# Reading an antibody interface on NapD

Let's begin with an aspartate. It sits on a loop just past a helix in our target, the chaperone NapD from Halomonadaceae, and it has plenty of acidic company. Facing it is an antibody Fv, which we follow through a ranked series of variants. Every structure and binding effect here is computed, and none is measured.

The target sequence: MNDNNIHISSLLVQLQPERIETISERCLAFDQAEIHATDPCGKMILVLETPGQQEILEFIDWLQSEKGVLSVSLVYHHVESAQELEQEIDAGEPASDIPTVQIMEAT

The starting antibody: VH: QVQLVQSGAEVKKPGSSVKVSCKASGYTFTDNAIHWVRQAPGQGLEWIGVIFPLEGDAAYNQKFKGRATITADKSTSTAYMELSSLRSEDTAVYYCARFERDGGLRSTGLGVWGQGTLVTVSS VL: QIQLTQSPSSLSASVGDRVTITCSASSSSGWMYWYQQKPGKAPKAWIYKNSNLLSGVPSRFSGSGSGTDYTLTISSLQPEDFATYYCQQNYGFSATFGGGTKVEIK

Co-folded model of the target and the binder:
Amino acid sequence: MNDNNIHISSLLVQLQPERIETISERCLAFDQAEIHATDPCGKMILVLETPGQQEILEFIDWLQSEKGVLSVSLVYHHVESAQELEQEIDAGEPASDIPTVQIMEAT
Amino acid sequence: QVQLVQSGAEVKKPGSSVKVSCKASGYTFTDNAIHWVRQAPGQGLEWIGVIFPLEGDAAYNQKFKGRATITADKSTSTAYMELSSLRSEDTAVYYCARFERDGGLRSTGLGVWGQGTLVTVSS
Amino acid sequence: QIQLTQSPSSLSASVGDRVTITCSASSSSGWMYWYQQKPGKAPKAWIYKNSNLLSGVPSRFSGSGSGTDYTLTISSLQPEDFATYYCQQNYGFSATFGGGTKVEIK
């Protein structure tokens, strides 16, 4: 079932300003992550596109353990089936078109 | 132009260690991760680990944990990979490669590679 | 840890042939990357994130796939395309390469 799912999540990261460059570099070493925005005062928005929820949780666990990271919040999580994306038919389907605040998605 | 230049070929005996260098030029050394990948003769590519030169921390393939040590010297813009307790199956070409960032926002893979360093382990 | 199985391990083809190389992942975990390697040379990045061609890669190359099954396709093989191709995925900081597919001249 999860083989064909795409999880898109957004993370709000608060961190010490001097860690922004290092944390950015390390986040990009995770293939699934893209940096959507940064703020010099120590805010970062990440977008993740992962094959499952476990990859989101492992990313969050890792990021929370990094020096200078103060908080990591999942602010958007959306699950899409690769088959549903190809069909485009279920526009009202919550997993594909409408963001929900449960487990957030990005990428 | 961005360039990674590696140290020369080495011949080692089983049980010894080897330390391969990778000197970077043409960019700010601390901006990018450096990966190490090896290739045994006639075989495929095998990832060893990565270093993040800005703060000098590294991560390793579990297979090499305990034997591989990856370090960086910011003053010389040089990364190092040391492999201890060498065996004949460690005979390979060892590459360093730079992790590429597209506009600083997303990865595009390992885009700049060193020329490779042949390490031969024989009794 | 992800395991990548490439097939075929080698193939022989003529100039002008359509060539398809497959890469199967043991689990669906990330984006697929492809590298081209010629004998005695370091690998070159070729395709990133499933289907995006690196700069300078000819448009006869394409990548596709999702989940666990991915392909690299050469629509009309040229003399400079004879090489070994590797697929690659990342999991966290770890990287995994496929076993490679050698494309030889017939």

Numbering runs sequentially along each chain, with no antibody scheme. Antibody residues are labelled heavy or light, and our aspartate is target D31. Each variant is built on and compared with the current lead, initially the starting design.

## The light-chain loops

Here's the takeaway for light S28K: predicted binding holds steady. The serine, in CDR-L1, only grazes target D3, P51 and E55. A lysine might seem suited to those acids, but the pose shifts and it finds no lasting partner. We keep the serine.

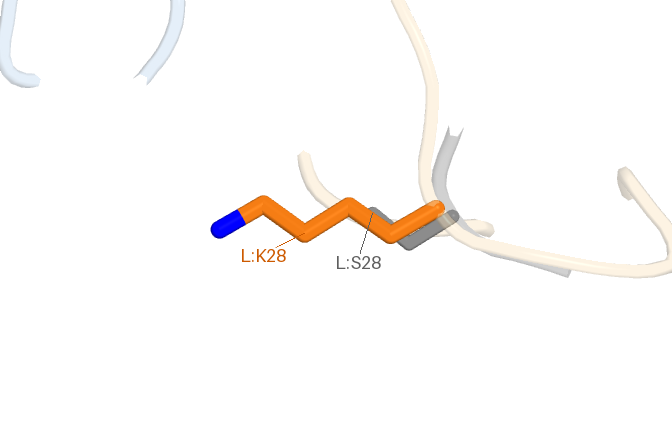
Light S28K, with the old binder overlaid on the new pose, shows the old side chain in gray and the new in orange; target residues, blue in these close-ups, are too distant to appear. In every panel, a dashed line is a polar contact in that particular model; the text counts only contacts that most of the models share.

Next comes light S94P, a large predicted regression from the current lead. This CDR-L3 serine has no stable contact with the target, yet with proline the complex cannot be modelled confidently. Proline restricts the backbone and may distort the loop, though the contacts offer no explanation. The serine stays.

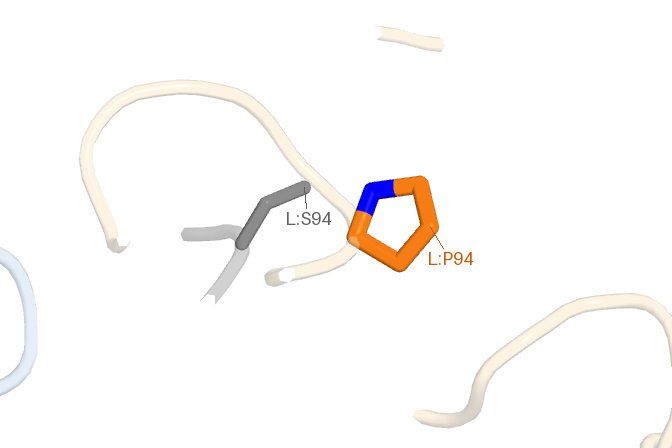
Light S94P, with no target residue near enough to draw.

In the light W31N variant, predicted recognition of the target about equals that of the current lead. The CDR-L1 tryptophan lies against target D31 and E49. Asparagine still touches target D31 and hydrogen-bonds to its backbone, while light Y91 picks up target Q32. It looks like an even trade, and we keep the tryptophan.

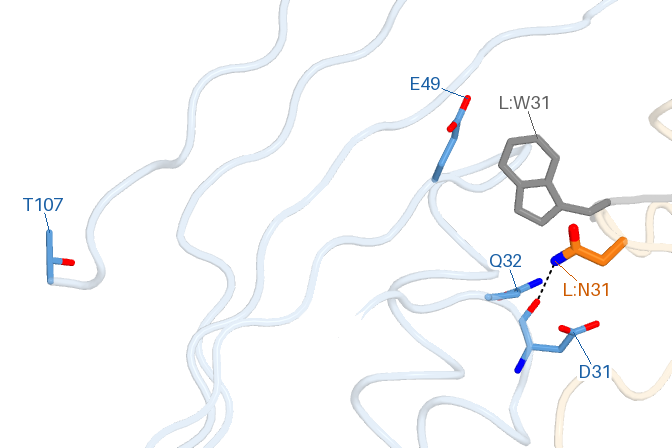
Light W31N beside target D31, Q32 and E49.

## Heavy CDR-H1 and CDR-H3

The takeaway for heavy N32Y, E100Y and T108L together: predicted binding improves greatly. In CDR-H1, the asparagine only brushes target E25, whereas the tyrosine rests its larger side chain against it. The two CDR-H3 positions make no steady target contact before or after, so any contribution is presumably indirect, perhaps through loop shape.

The pose moves too. Heavy D31 now meets target E21 and heavy A33 leans on target E25, while heavy E55 loses its salt bridge to target R26. We cannot credit any single edit, and all three go forward in the current lead.

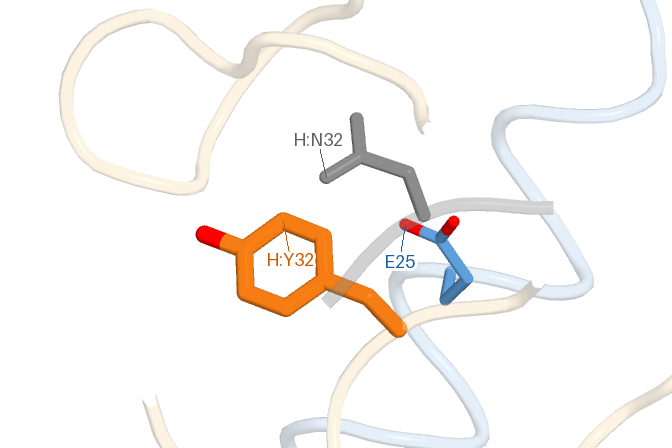
Heavy N32Y beside target E25.

Now heavy S107R, which brings essentially no predicted change from the current lead. The CDR-H3 serine skims target L28, and the longer arginine settles against target L28 and A29. As the pose adjusts, however, heavy F99 loses target A29 and light S29 loses its hydrogen bond to target Q32. Gains and losses may cancel, and the edit is left behind.

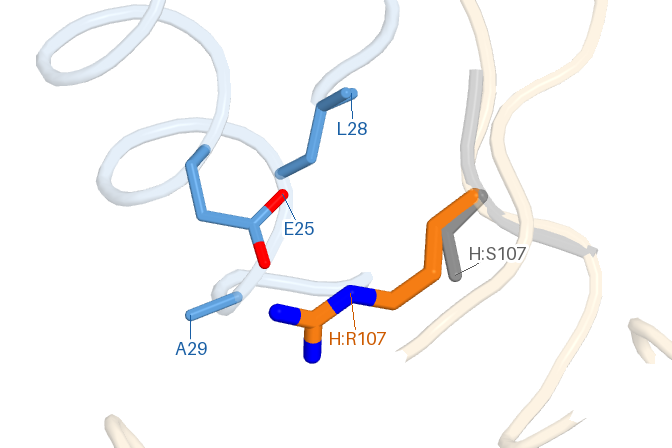
Heavy S107R with target E25, L28 and A29.

In the heavy L105V variant, predicted recognition is improved over the current lead. The CDR-H3 leucine touches target I35 and shares a backbone-to-backbone hydrogen bond with it. The shorter valine sits against target E34 instead.

Why would giving up a hydrogen bond help? Possibly because the antibody reseats along the helix. Heavy F52 regains target A29, heavy L54 engages target E21 and E25, and heavy D31 moves away from the like charge of target E21, although heavy Y32 leaves target E25. The valine joins the current lead.

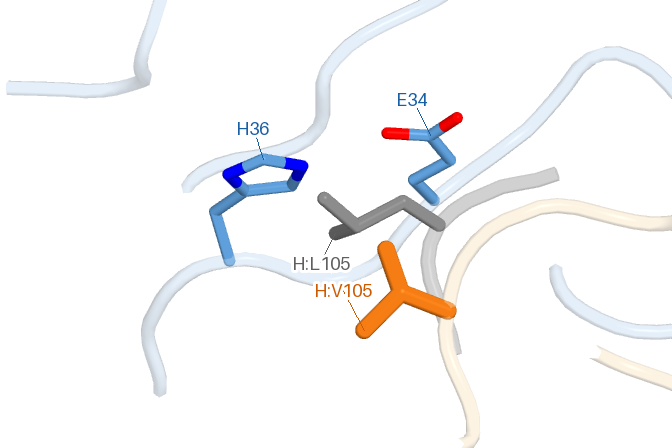
Heavy L105V near target E34 and H36, with the old binder overlaid on the new pose.

## Aromatic residues along the helix and loop

For light W31M, Y91H and F93Y, the takeaway is that predicted binding stays about level. By now light W31 spreads across target I6, E49, T50 and P51, and methionine exchanges those for target D31. In CDR-L3, histidine loses the old tyrosine's faint touch on target E58. Light Y93 keeps target R26 and A29 but loses the phenylalanine's contacts with target F30 and W62. The contacts don't readily explain why this costs so little, though the pose does shift. None of these edits is kept.

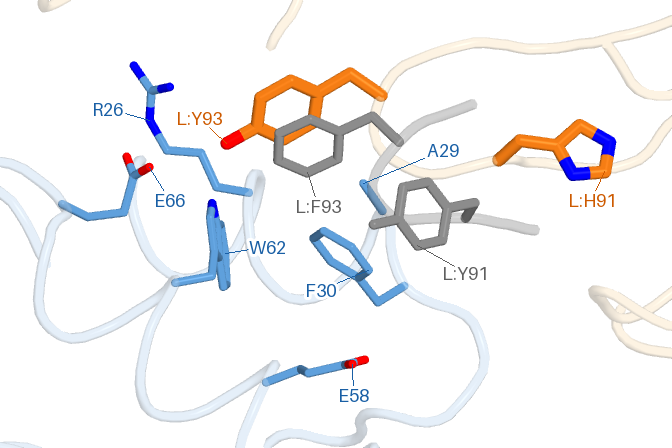
Light F93Y and Y91H with target R26, A29, F30, E58 and W62.

Heavy F52L and L54F with light S28Y make a predicted regression from the current lead. In CDR-H2, heavy F52 spans target E25, R26 and A29, while leucine reaches only the first two. The new rings both add packing, heavy F54 against target E25 and light Y28 against target E55, but heavy F99 loses target A29. This variant alone cannot separate the three effects, and we set it aside.

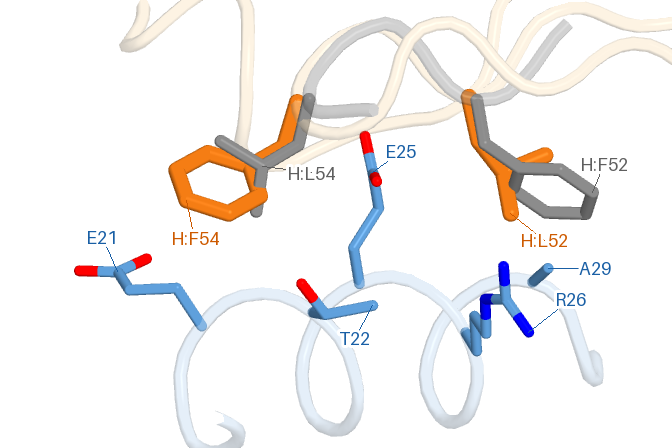
Heavy L54F and F52L with target E21, T22, E25, R26 and A29.

In the variant with heavy F52L alone, predicted recognition is poorer than in the current lead. Again leucine holds target E25 and R26 but misses A29, and farther off, light S66 loses a hydrogen bond to the backbone of target D3. The broad ring probably covers this helix face better, and its loss could account for the previous result. Phenylalanine stays.

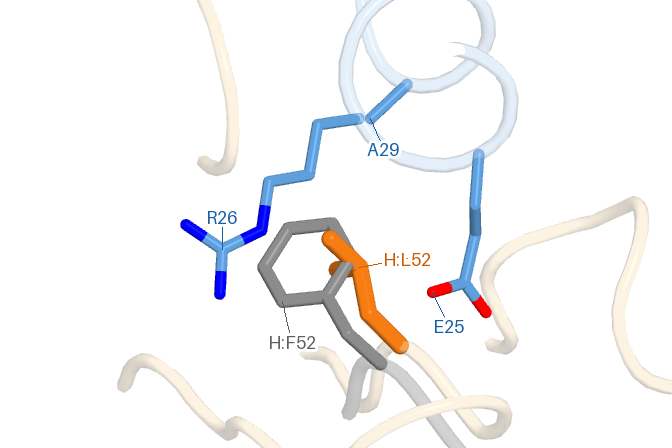
Heavy F52L beside target E25, R26 and A29.

Here's the takeaway for light Y33L: predicted binding deteriorates sharply. We are back at our aspartate, target D31, which this CDR-L1 tyrosine both presses against and hydrogen-bonds. Leucine has no hydroxyl and scarcely reaches it, and heavy F99 loses the aspartate too. Despite new contacts elsewhere, the acid seems to need a partner with reach and a hydrogen-bond donor. We keep the tyrosine.

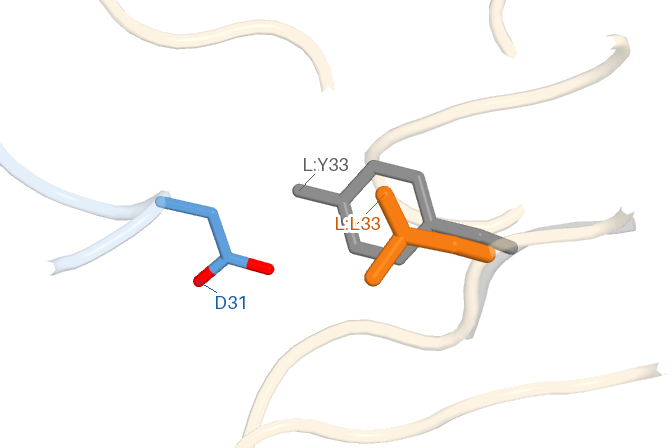
Light Y33L beside target D31.

## Around the helix and neighboring strands

Take heavy L54V and S107D with light F93H: a large predicted step back from the current lead. Valine retains the leucine's helix contacts. Histidine keeps target A29, F30 and W62, and swaps packing against target R26 for a hydrogen bond to its backbone. Heavy D107, like the serine before it, touches target D31, but now acid meets acid. Repulsion is a plausible cause, as is a more polar ring beside the target's aromatics, but neither is isolated. All three edits are dropped.

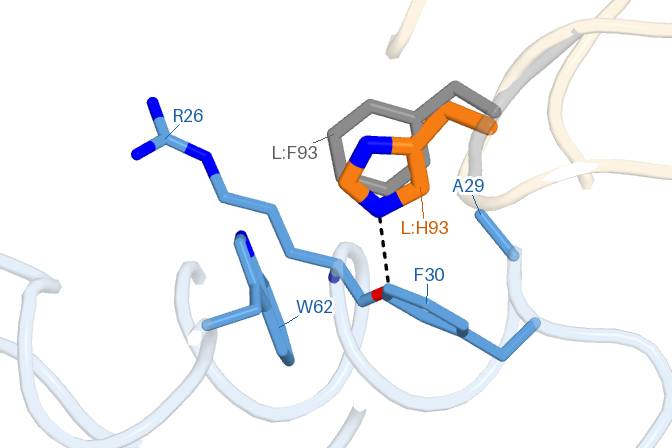
Light F93H with target R26, A29, F30 and W62.

In the variant combining heavy L54N and V105K with light K49R, predicted recognition roughly matches the current lead. Asparagine replaces packing against target E21 and T22 with a hydrogen bond to that threonine, and the backbone bond to target E25 survives. Heavy K105 touches target E34 as valine does, without forming a salt bridge. In CDR-L2, arginine preserves the lysine's salt bridge to target E49. Each newcomer seems to do a comparable job, and the current lead is unchanged.

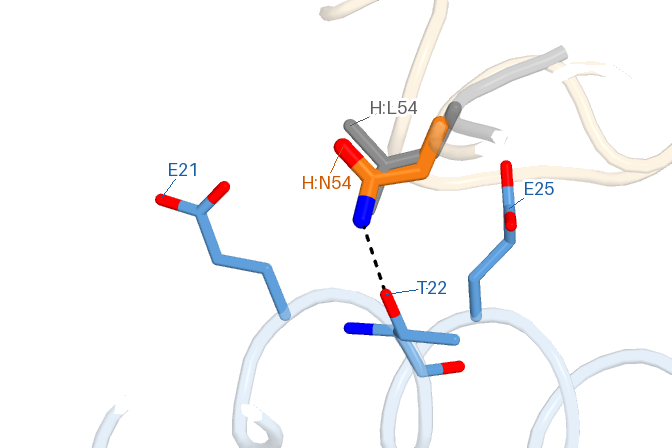
Heavy L54N with target E21, T22 and E25.

The takeaway for heavy A33R: predicted binding falls steeply. This CDR-H1 alanine just brushes target A29. Arginine presses against it and hydrogen-bonds to the backbone of target L28 and A29. Meanwhile heavy F99 loses target A29, heavy R101 loses its bond to target F30, and heavy L54 loses its bond to target E25. The long side chain apparently crowds its neighbors, so alanine remains.

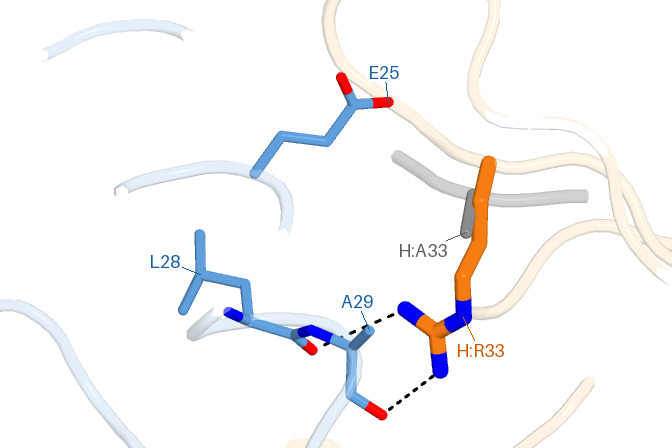
Heavy A33R with target E25, L28 and A29.

Heavy F52D and R101Y with light G30L give a large predicted regression from the current lead. No reliable pose emerges, so we can only consider what is replaced. An acid takes over from the ring beside target E25. Tyrosine replaces a CDR-H3 arginine that hydrogen-bonds to the backbone of target L28, F30 and A33. Leucine adds bulk to a CDR-L1 glycine that makes a backbone bond with target E55. Any of these could matter, and none goes forward.

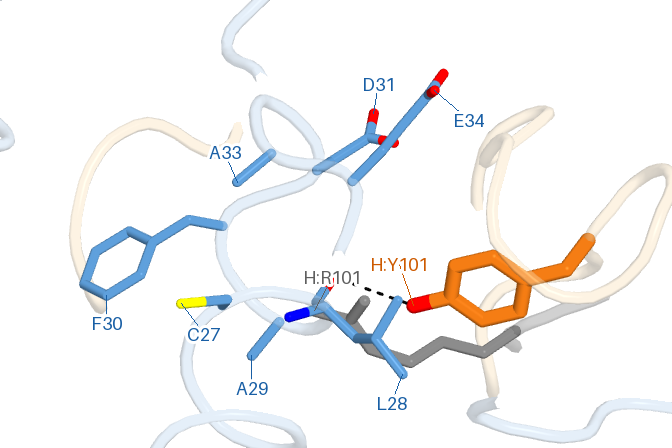
Heavy R101Y with target L28, F30, A33 and their neighbors.

In the heavy L54A variant, predicted recognition is far poorer than in the current lead. Leucine covers target E21 and T22 and makes a backbone hydrogen bond with target E25, whereas alanine hardly reaches E25. The pose shifts, heavy R101 loses bonds to the target backbone, and heavy D31 nears the like charge of target E21. Since asparagine appears tolerated here alongside other edits, reach probably matters more than hydrophobicity. Leucine stays.

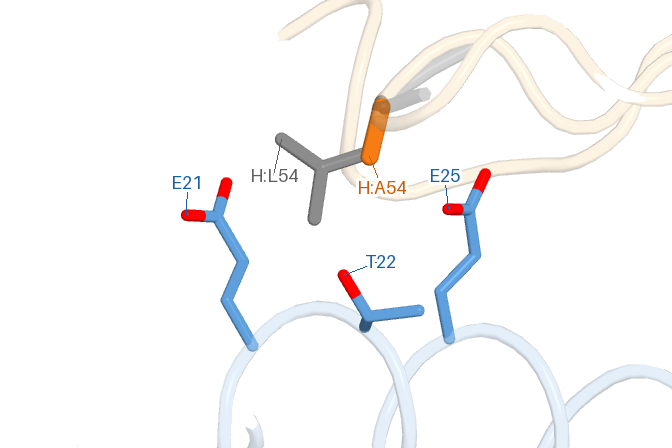
Heavy L54A with target E21, T22 and E25.

And the takeaway for light K49H: predicted binding deteriorates greatly. Lysine forms a salt bridge with target E49, while histidine, shorter and mostly neutral, merely grazes target D31 and E34. The antibody shifts, and heavy L54 and E55 lose helix contacts. Given that arginine keeps the bridge, this position seems to call for a long, positive side chain. We keep the lysine.

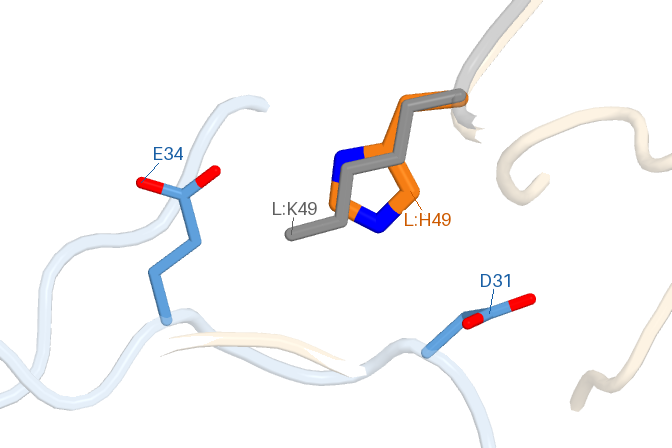
Light K49H near target D31 and E34, with the old binder overlaid on the new pose.

## The whole interface

The best design overall carries heavy N32Y, E100Y, L105V and T108L, with the light chain unchanged. It is predicted to bind far better than the start, and its interface is modelled with confidence.

Its sequence: VH: QVQLVQSGAEVKKPGSSVKVSCKASGYTFTDYAIHWVRQAPGQGLEWIGVIFPLEGDAAYNQKFKGRATITADKSTSTAYMELSSLRSEDTAVYYCARFYRDGGVRSLGLGVWGQGTLVTVSS VL: QIQLTQSPSSLSASVGDRVTITCSASSSSGWMYWYQQKPGKAPKAWIYKNSNLLSGVPSRFSGSGSGTDYTLTISSLQPEDFATYYCQQNYGFSATFGGGTKVEIK

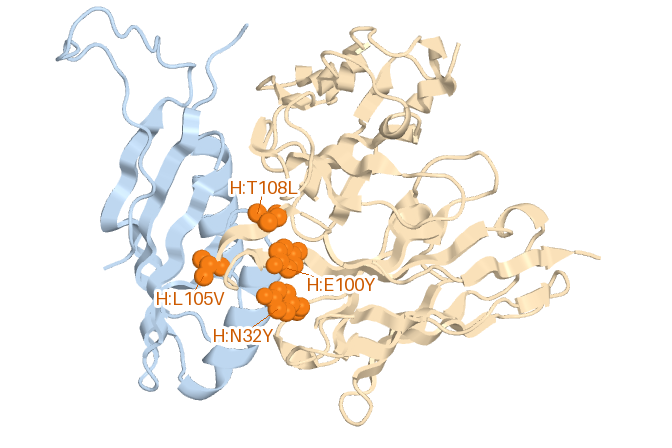
The whole final complex, with the target pale blue, the antibody pale orange and side chains that differ from the start as orange spheres.

So what does NapD want? Along the helix, the predictions favor an aromatic ring at heavy 52 and a side chain at heavy 54 long enough to reach target T22. Nearby, heavy E55 and D57 pair with the target's arginines, and light F93 lies against target F30 and W62.

At the loop and strands, they favor tyrosine at light 33 for target D31 and a long positive residue at light 49 for target E49. Heavy R101 holds the target backbone, though no variant tests it alone. Valine is preferred to leucine at heavy 105, and heavy Y32, Y100 and L108 are favored as a group. Light 31 appears more forgiving.

The predictions argue against proline at light 94, arginine in place of the small heavy A33 and, less certainly, acids facing target E25 or D31. Above all, they favor preserving the side chains that reach the helix, the aspartate and target E49.